User: The target is the Activator of Hsp90 ATPase homologue 1/2-like C-terminal domain-containing protein from Burkholderiaceae.

Target sequence: MTLQTVRVSKVLPASRDEVFDAWLDPDGMCEWMLPGTVKQCDVMLEPRVGGRFHIFMKSAGADYVHTGEYLVMDRPSKLAFTWLSSRMDQQRTLVTIELFERGEQQCELVLTHERVPADHSARGLGVGWNQMLEKLREHFTRSHNDASARDDIATGNARK

Starting minibinder: MSESLRKVLKEVLAEIFGGDEAAAESRANHYEDRPDDGEDFLRFALGKSPRIRRAVEKYFAEQ

Folding the sequences together gives this model.
Amino acid sequence: MTLQTVRVSKVLPASRDEVFDAWLDPDGMCEWMLPGTVKQCDVMLEPRVGGRFHIFMKSAGADYVHTGEYLVMDRPSKLAFTWLSSRMDQQRTLVTIELFERGEQQCELVLTHERVPADHSARGLGVGWNQMLEKLREHFTRSHNDASARDDIATGNARK
Amino acid sequence: MSESLRKVLKEVLAEIFGGDEAAAESRANHYEDRPDDGEDFLRFALGKSPRIRRAVEKYFAEQ
């Protein structure tokens, strides 16, 4: 079996703390962990080293299950976990998330996915991760816009 | 994984996610070589409904 490494990155309009915590927030994850035609996601996790997670994704034609164990939780800079997918012949793979500060409300996320079977999921895996990271970027854009609207209300900017 | 674990996983997965027996079987098959992950999922599922709690508690009582 040939194994390979998939690497993707994205600059996000959020602090490292916000991005790190987004990977450990089940309700939030169901808003952005929606690759391709996946329409619904349910996440159960215990956010500690040795804790486990279960991610259930539903599309019109298929269901996918992803599970794993957290290996590293160095908040806010590094998160690592094993990844087993119903689509990867149960190969135990490794995902490492590294976060680099790029300004006060901006960080770069680098995702490295190792031990991926080369034969039919590696190319689609990178596309799937990129789709999810773009939704994560959109999630933070919406959250910051909502926070600005809330601040306007709190400062009494509402007028008749 | 044991027959009893497969049975309770399928029951709980169907209750949470719906779908037919083939969908429940497909999801349960993820845990075939990882029964400890299957049991970990059951522990998360305890709080989802009284029916699920009873099924999970029965499984663990029989272990």

Advisor: All structures and binding outcomes here are in silico predictions, with designs compared by how a model scores their interfaces.

User: What happens with glutamate in place of the binder's Asp37?

Advisor: The variant underperforms the starting design in silico. Asp37, on helix 3, forms a salt bridge with the target's Arg52, and glutamate keeps it. Elsewhere, the binder's Lys48 gains contact with target Met44, but its His30, Tyr31 and Arg34 lose their packing against target Ser85, Thr67 and Leu84, respectively. The charge is unchanged, so the extra methylene may be nudging the binder out of position.

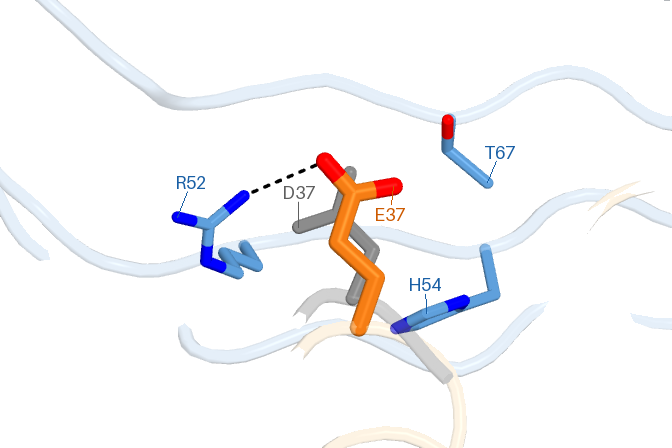
Glutamate in place of binder Asp37, with the old side chain in gray, the new one in orange, and target Arg52, His54 and Thr67 in blue. Throughout, dashed lines are the polar contacts of just the one model drawn; the text follows the consensus of the predictions, so the two can differ.

User: And methionine in place of Asp37?

Advisor: That is predicted to be very damaging. Methionine has no charge to pair with target Arg52, and lies against target Ser85 and Ser86 instead. The binder's Asp40 picks up a bridge to that arginine, but its His30 loses contact with target Thr67 and Ser85, including a hydrogen bond. Both swaps suggest that a short, acidic side chain suits this position.

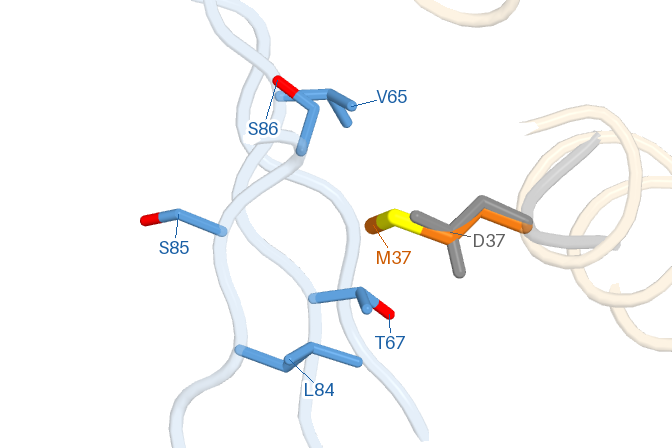
Methionine in place of binder Asp37, with the old binder overlaid on the new pose, beside target Val65, Thr67, Leu84, Ser85 and Ser86.

User: What about leucine in place of Ser4, on the binder's first helix?

Advisor: The predicted effect is positive, and Leu4 enters the baseline, the best design so far. Neither residue has a steady contact with the target, so the contacts do not explain the gain. Leucine favors helices more than serine does and might stabilize the binder's own fold.

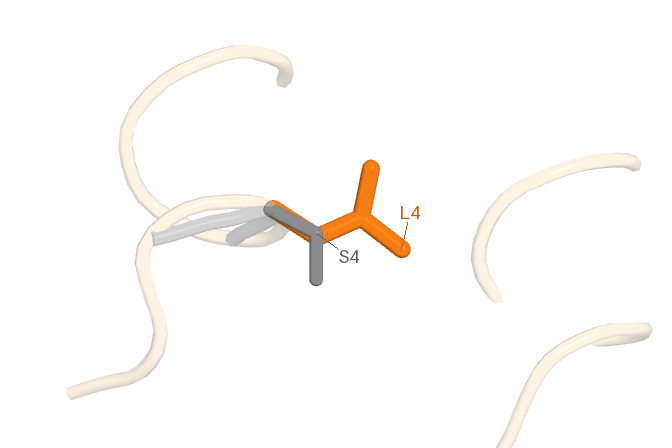
Leucine in place of binder Ser4, with no target residue near enough to draw.

User: How does that baseline respond to phenylalanine in place of His30?

Advisor: The modelled interaction gets much weaker. His30, on helix 2, rests against the target's Val65, Thr67, Leu84 and Ser85 and hydrogen-bonds to Thr67. Phenylalanine cannot make that bond, which may matter here, but the variant has no reliable predicted placement from which to read a cause. The baseline is unchanged.

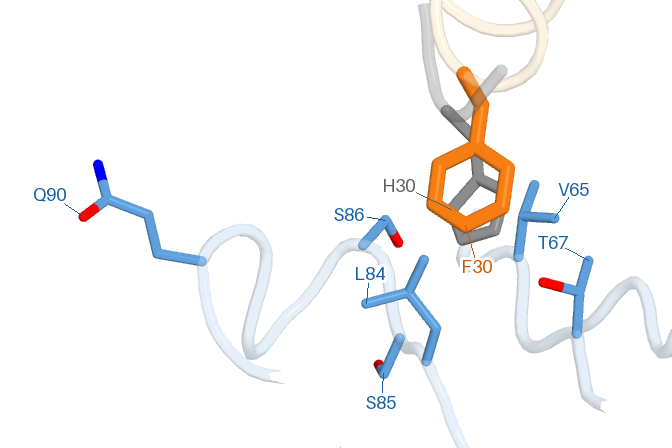
Phenylalanine in place of binder His30, with target Val65, Thr67, Leu84, Ser85, Ser86 and Gln90.

User: What does glycine do in place of the binder's Arg27?

Advisor: It is predicted to be tolerated, with about the same result as the baseline, and is not carried forward. Arg27, on helix 2, bridges to target Asp63 and touches Val65, but also sits near the target's positively charged Lys58. Glycine only grazes that valine, while the binder's Phe17 shifts from target Asp42 to Lys58 and its Asp20 forms a salt bridge with the lysine. Relief of repulsion and these new contacts may offset what is lost.

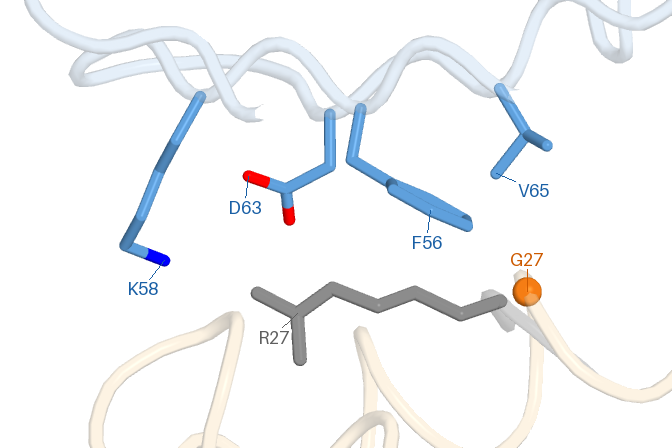
Glycine in place of binder Arg27, with target Phe56, Lys58, Asp63 and Val65.

User: And lysine in place of Asp40, on the binder's third helix?

Advisor: This variant is far inferior by the score. Asp40 lies against the target's Arg52 and His54, hydrogen-bonding to the histidine. With lysine, the model cannot place the binder confidently. A plausible reason is that the swap puts a positive charge beside the arginine while removing a hydrogen-bond acceptor.

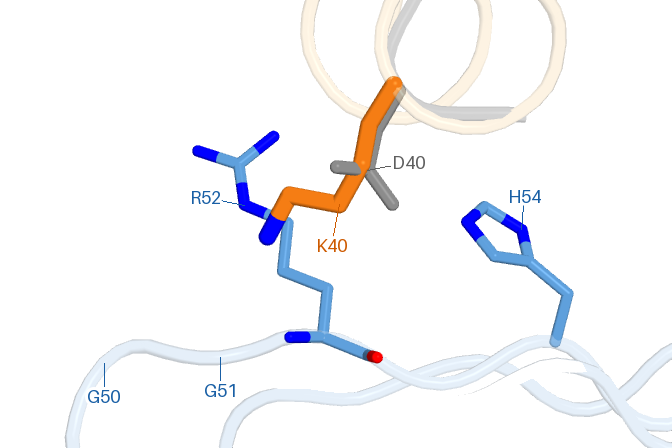
Lysine in place of binder Asp40, overlaid on the earlier design's pose, with target Gly50, Gly51, Arg52 and His54.

User: How does glutamine fare in place of the binder's Phe17?

Advisor: The predicted effect is strongly negative. From helix 1, Phe17 presses against the target's Asp42 and Phe56, whereas glutamine finds no lasting contact. The binder's Asp36 also loses its salt bridge to target Arg52, although its Asp20 gains one to target Lys58. A flexible, polar amide is probably a poor substitute for ring-against-ring packing.

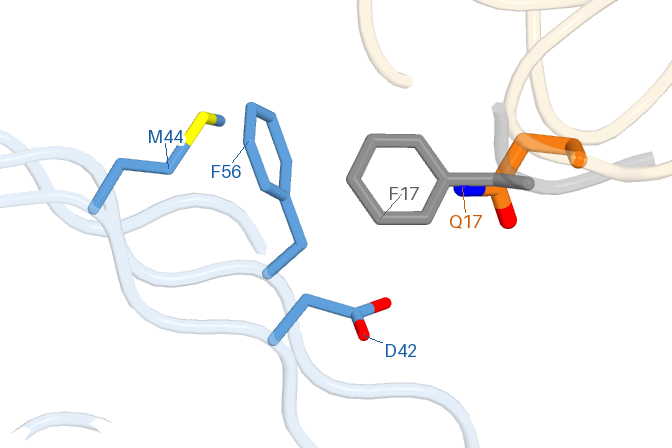
Glutamine in place of binder Phe17, with target Asp42, Met44 and Phe56.

User: What does glutamate in place of Asp37 do now that the binder has Leu4?

Advisor: It underperforms by a wide margin in silico. This time glutamate gives up the salt bridge to target Arg52 and hydrogen-bonds to target Thr67. Despite some new packing elsewhere, the binder's His30 and Tyr31 again lose contact with target Ser85 and Thr67, respectively. Length seems to matter as well as charge, and Asp37 stays.

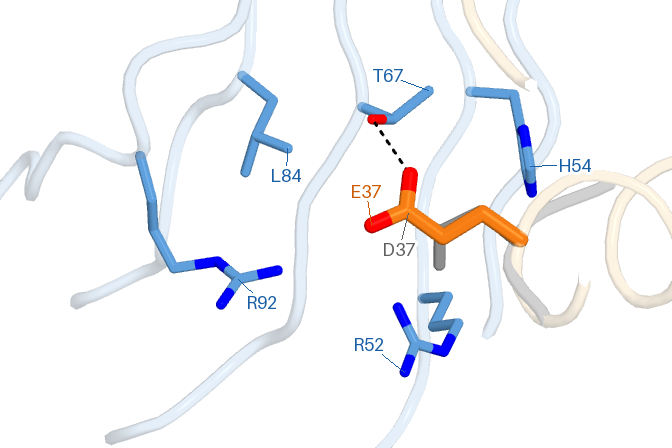
Glutamate in place of binder Asp37, with target Arg52, His54, Thr67, Leu84 and Arg92.

User: What about threonine in place of the binder's Phe44?

Advisor: The swap is predicted to be highly damaging. Phe44, on helix 3, spans the target's Met44, Leu45, Glu46 and His54, while threonine reaches only the methionine. Contacts also rearrange farther away, with binder Arg27 leaving target Asp63 and Val65 for Asp42. The broad ring probably helps anchor the binder on these strands in a way that a small side chain cannot.

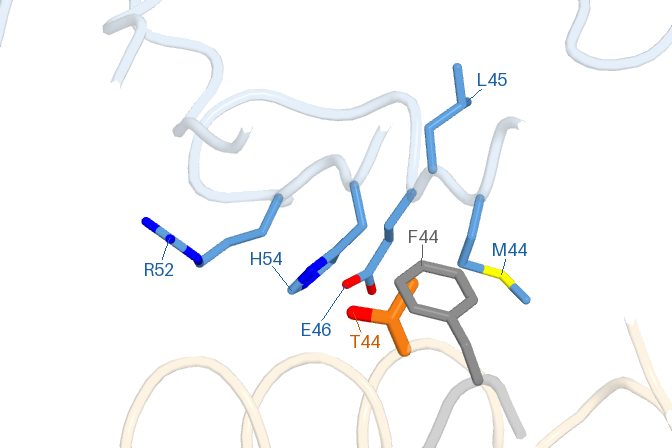
Threonine in place of binder Phe44, with target Met44, Leu45, Glu46, Arg52 and His54.

User: And methionine in place of the binder's Arg27?

Advisor: The modelled interaction gets stronger, and Met27 joins Leu4 in the baseline. The salt bridge to target Asp63 goes, but so does the like-charge pairing with Lys58, and methionine settles against the target's Phe56, Lys58, Asp63 and Val65. Binder Phe17 trades target Asp42 for Gln40 and Lys58, and the backbone of binder Ile16 hydrogen-bonds to that glutamine. Since glycine also removes the charge and only breaks even, the added packing likely makes the difference.

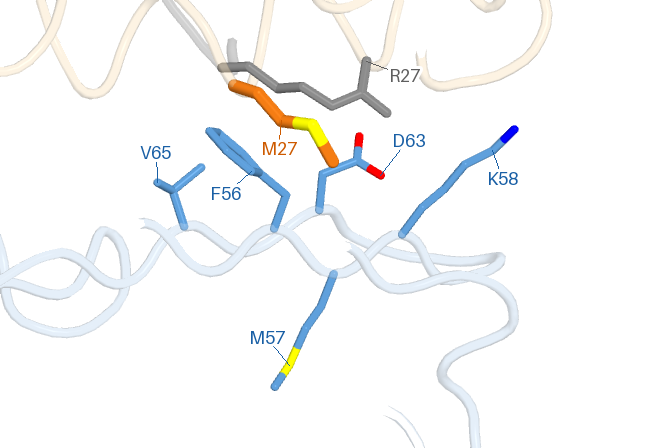
Methionine in place of binder Arg27, with target Phe56, Met57, Lys58, Asp63 and Val65.

User: On this baseline, what comes of phenylalanine in place of His30?

Advisor: The variant is superior by the score, and Phe30 is carried forward. Histidine's hydrogen bonds to target Thr67 and Gln90 give way to a ring lying across the target's Val65, Thr67, Leu84, Ser85 and Ser86. Binder Asp40 gains a salt bridge to target Arg52, while binder Ile16 loses its backbone hydrogen bond.

The same swap is very damaging in the predictions with Arg27, and the two backgrounds differ only at that position. Binder residues 27 and 30 lie about one helical turn apart and both touch target Val65, so methionine may let the larger ring seat itself on this partly hydrophobic patch.

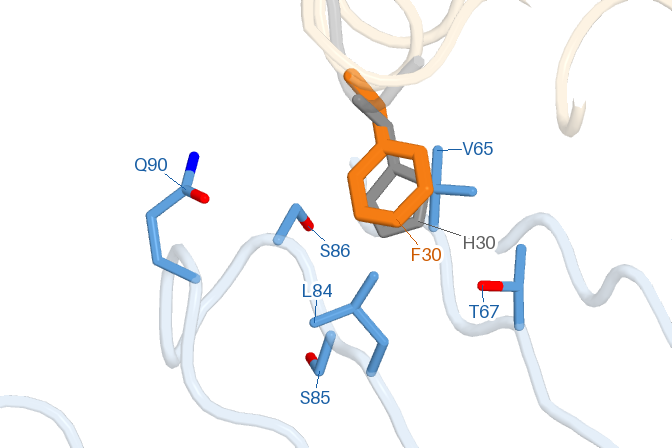
Phenylalanine in place of binder His30, shown with target Val65, Thr67, Leu84, Ser85, Ser86 and Gln90.

User: What happens with glycine in place of the binder's Ala22?

Advisor: The predicted effect is roughly neutral, so the baseline keeps alanine. Ala22, on helix 2, has no consistent target contact. Glycine just brushes target Asp63, which binder Ser26 now also touches. The position appears peripheral to the interface.

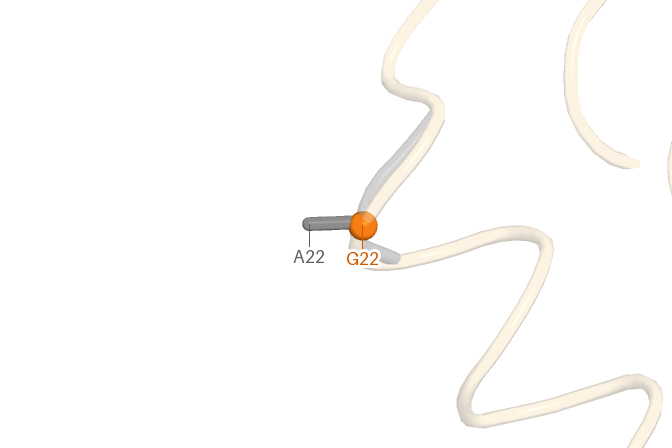
Glycine in place of binder Ala22, with no target residue close enough to be shown.

User: And histidine in place of the binder's Asp20?

Advisor: The modelled interaction gets far weaker. In the baseline, this loop aspartate both touches target Lys58 and forms a salt bridge with it. Histidine keeps the contact but loses the bridge, which suggests that the negative charge is what counts.

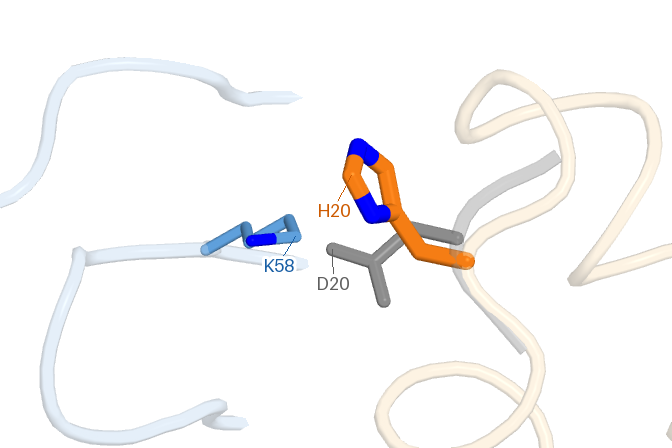
Histidine in place of binder Asp20, with target Lys58.

User: How about leucine in place of the binder's Phe30?

Advisor: It underperforms severely in silico. Phenylalanine covers the target patch around Val65 and Leu84, but the leucine variant yields no trustworthy arrangement of the complex, so its contacts are unknown. Hydrophobicity alone seems insufficient, and the reach or flat shape of the ring may be needed.

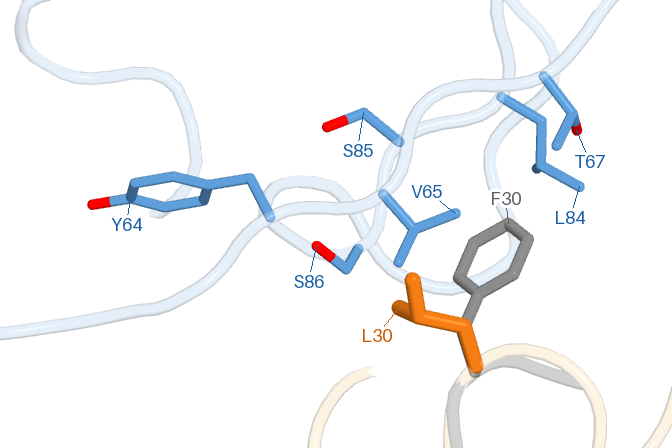
Leucine in place of binder Phe30, overlaid on the earlier design's pose, with target Tyr64, Val65, Thr67, Leu84, Ser85 and Ser86.

User: What does tryptophan do in place of the binder's Ala45?

Advisor: Its predicted effect is sharply negative. Ala45, on helix 3, only skims target Met44. Tryptophan instead hydrogen-bonds to target His54 and touches Val65, while binder Lys48 loses both its salt bridge to target Asp42 and its packing against Met44. The bulky ring probably forces a different fit, and its new contacts do not repay the cost.

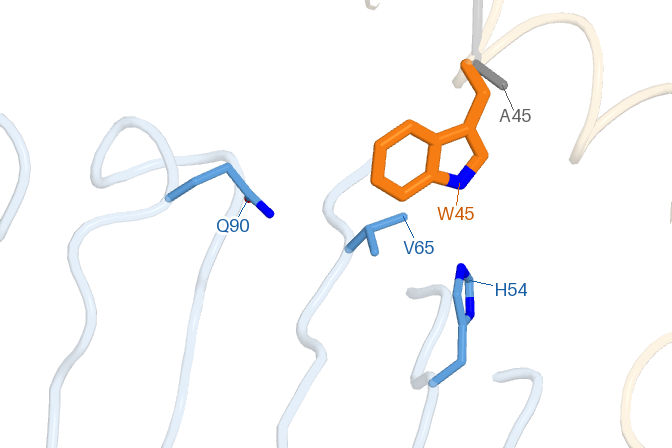
Tryptophan in place of binder Ala45, with the old binder overlaid on the new pose, beside target His54, Val65 and Gln90.

User: And tyrosine in place of the binder's Arg34?

Advisor: The variant is inferior by the score and is not kept. This loop arginine leans on target Leu84. Tyrosine preserves that contact and adds packing against target Gln90, with a hydrogen bond to its backbone. Other contacts appear too, including a salt bridge from binder Asp37 to target Arg92, but binder Tyr31 stops packing against target His54. That loss may contribute, though the contacts do not clearly explain the result.

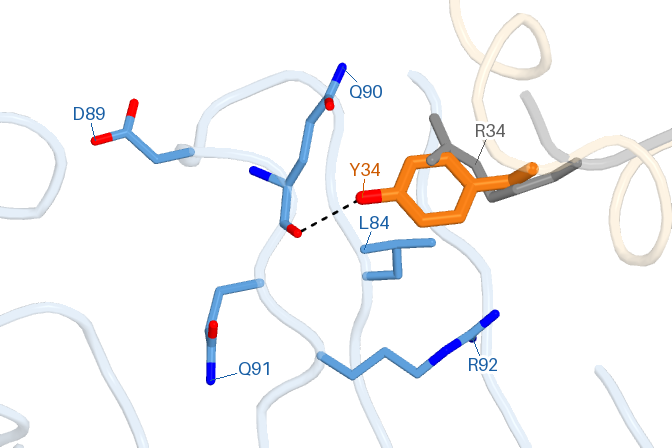
Tyrosine in place of binder Arg34, with target Leu84, Asp89, Gln90, Gln91 and Arg92.

User: Which design comes out best overall?

Advisor: It is the one with leucine in place of Ser4, methionine in place of Arg27 and phenylalanine in place of His30. It far outperforms the starting design in silico, and its interface is predicted with confidence.

Final sequence: MSELLRKVLKEVLAEIFGGDEAAAESMANFYEDRPDDGEDFLRFALGKSPRIRRAVEKYFAEQ

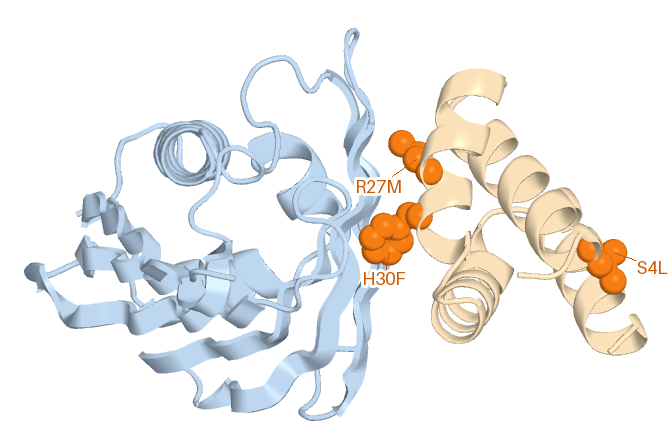
The whole final complex, with the target in pale blue, the binder in pale orange and the side chains that differ from the start as orange spheres.

User: So what does this target want from a binder?

Advisor: The predictions favor broad hydrophobic and aromatic cover over its strands. The binder's Phe17 and Met27 meet the target around Phe56 and Lys58, its Phe44 covers target Met44 through Glu46, and its Phe30 suits the patch around target Val65 and Leu84 when Met27 accompanies it. The binder's Leu13, Tyr31 and Phe41 also gather on target Phe56, though no swap tests them. Away from the interface, leucine is favored over serine at binder position 4.

Around that core, the predictions favor matched charges, with binder Asp20 facing target Lys58, binder Asp37 and Asp40 facing target Arg52, and Asp40 also hydrogen-bonding to target His54. The binder's Lys48 pairs with target Asp42, but is likewise untested.

On the binder, they disfavor replacing those aspartates, even with glutamate at 37, exchanging the rings at 17, 30 or 44 for smaller side chains, and putting tyrosine at 34 or a bulky residue such as tryptophan at 45.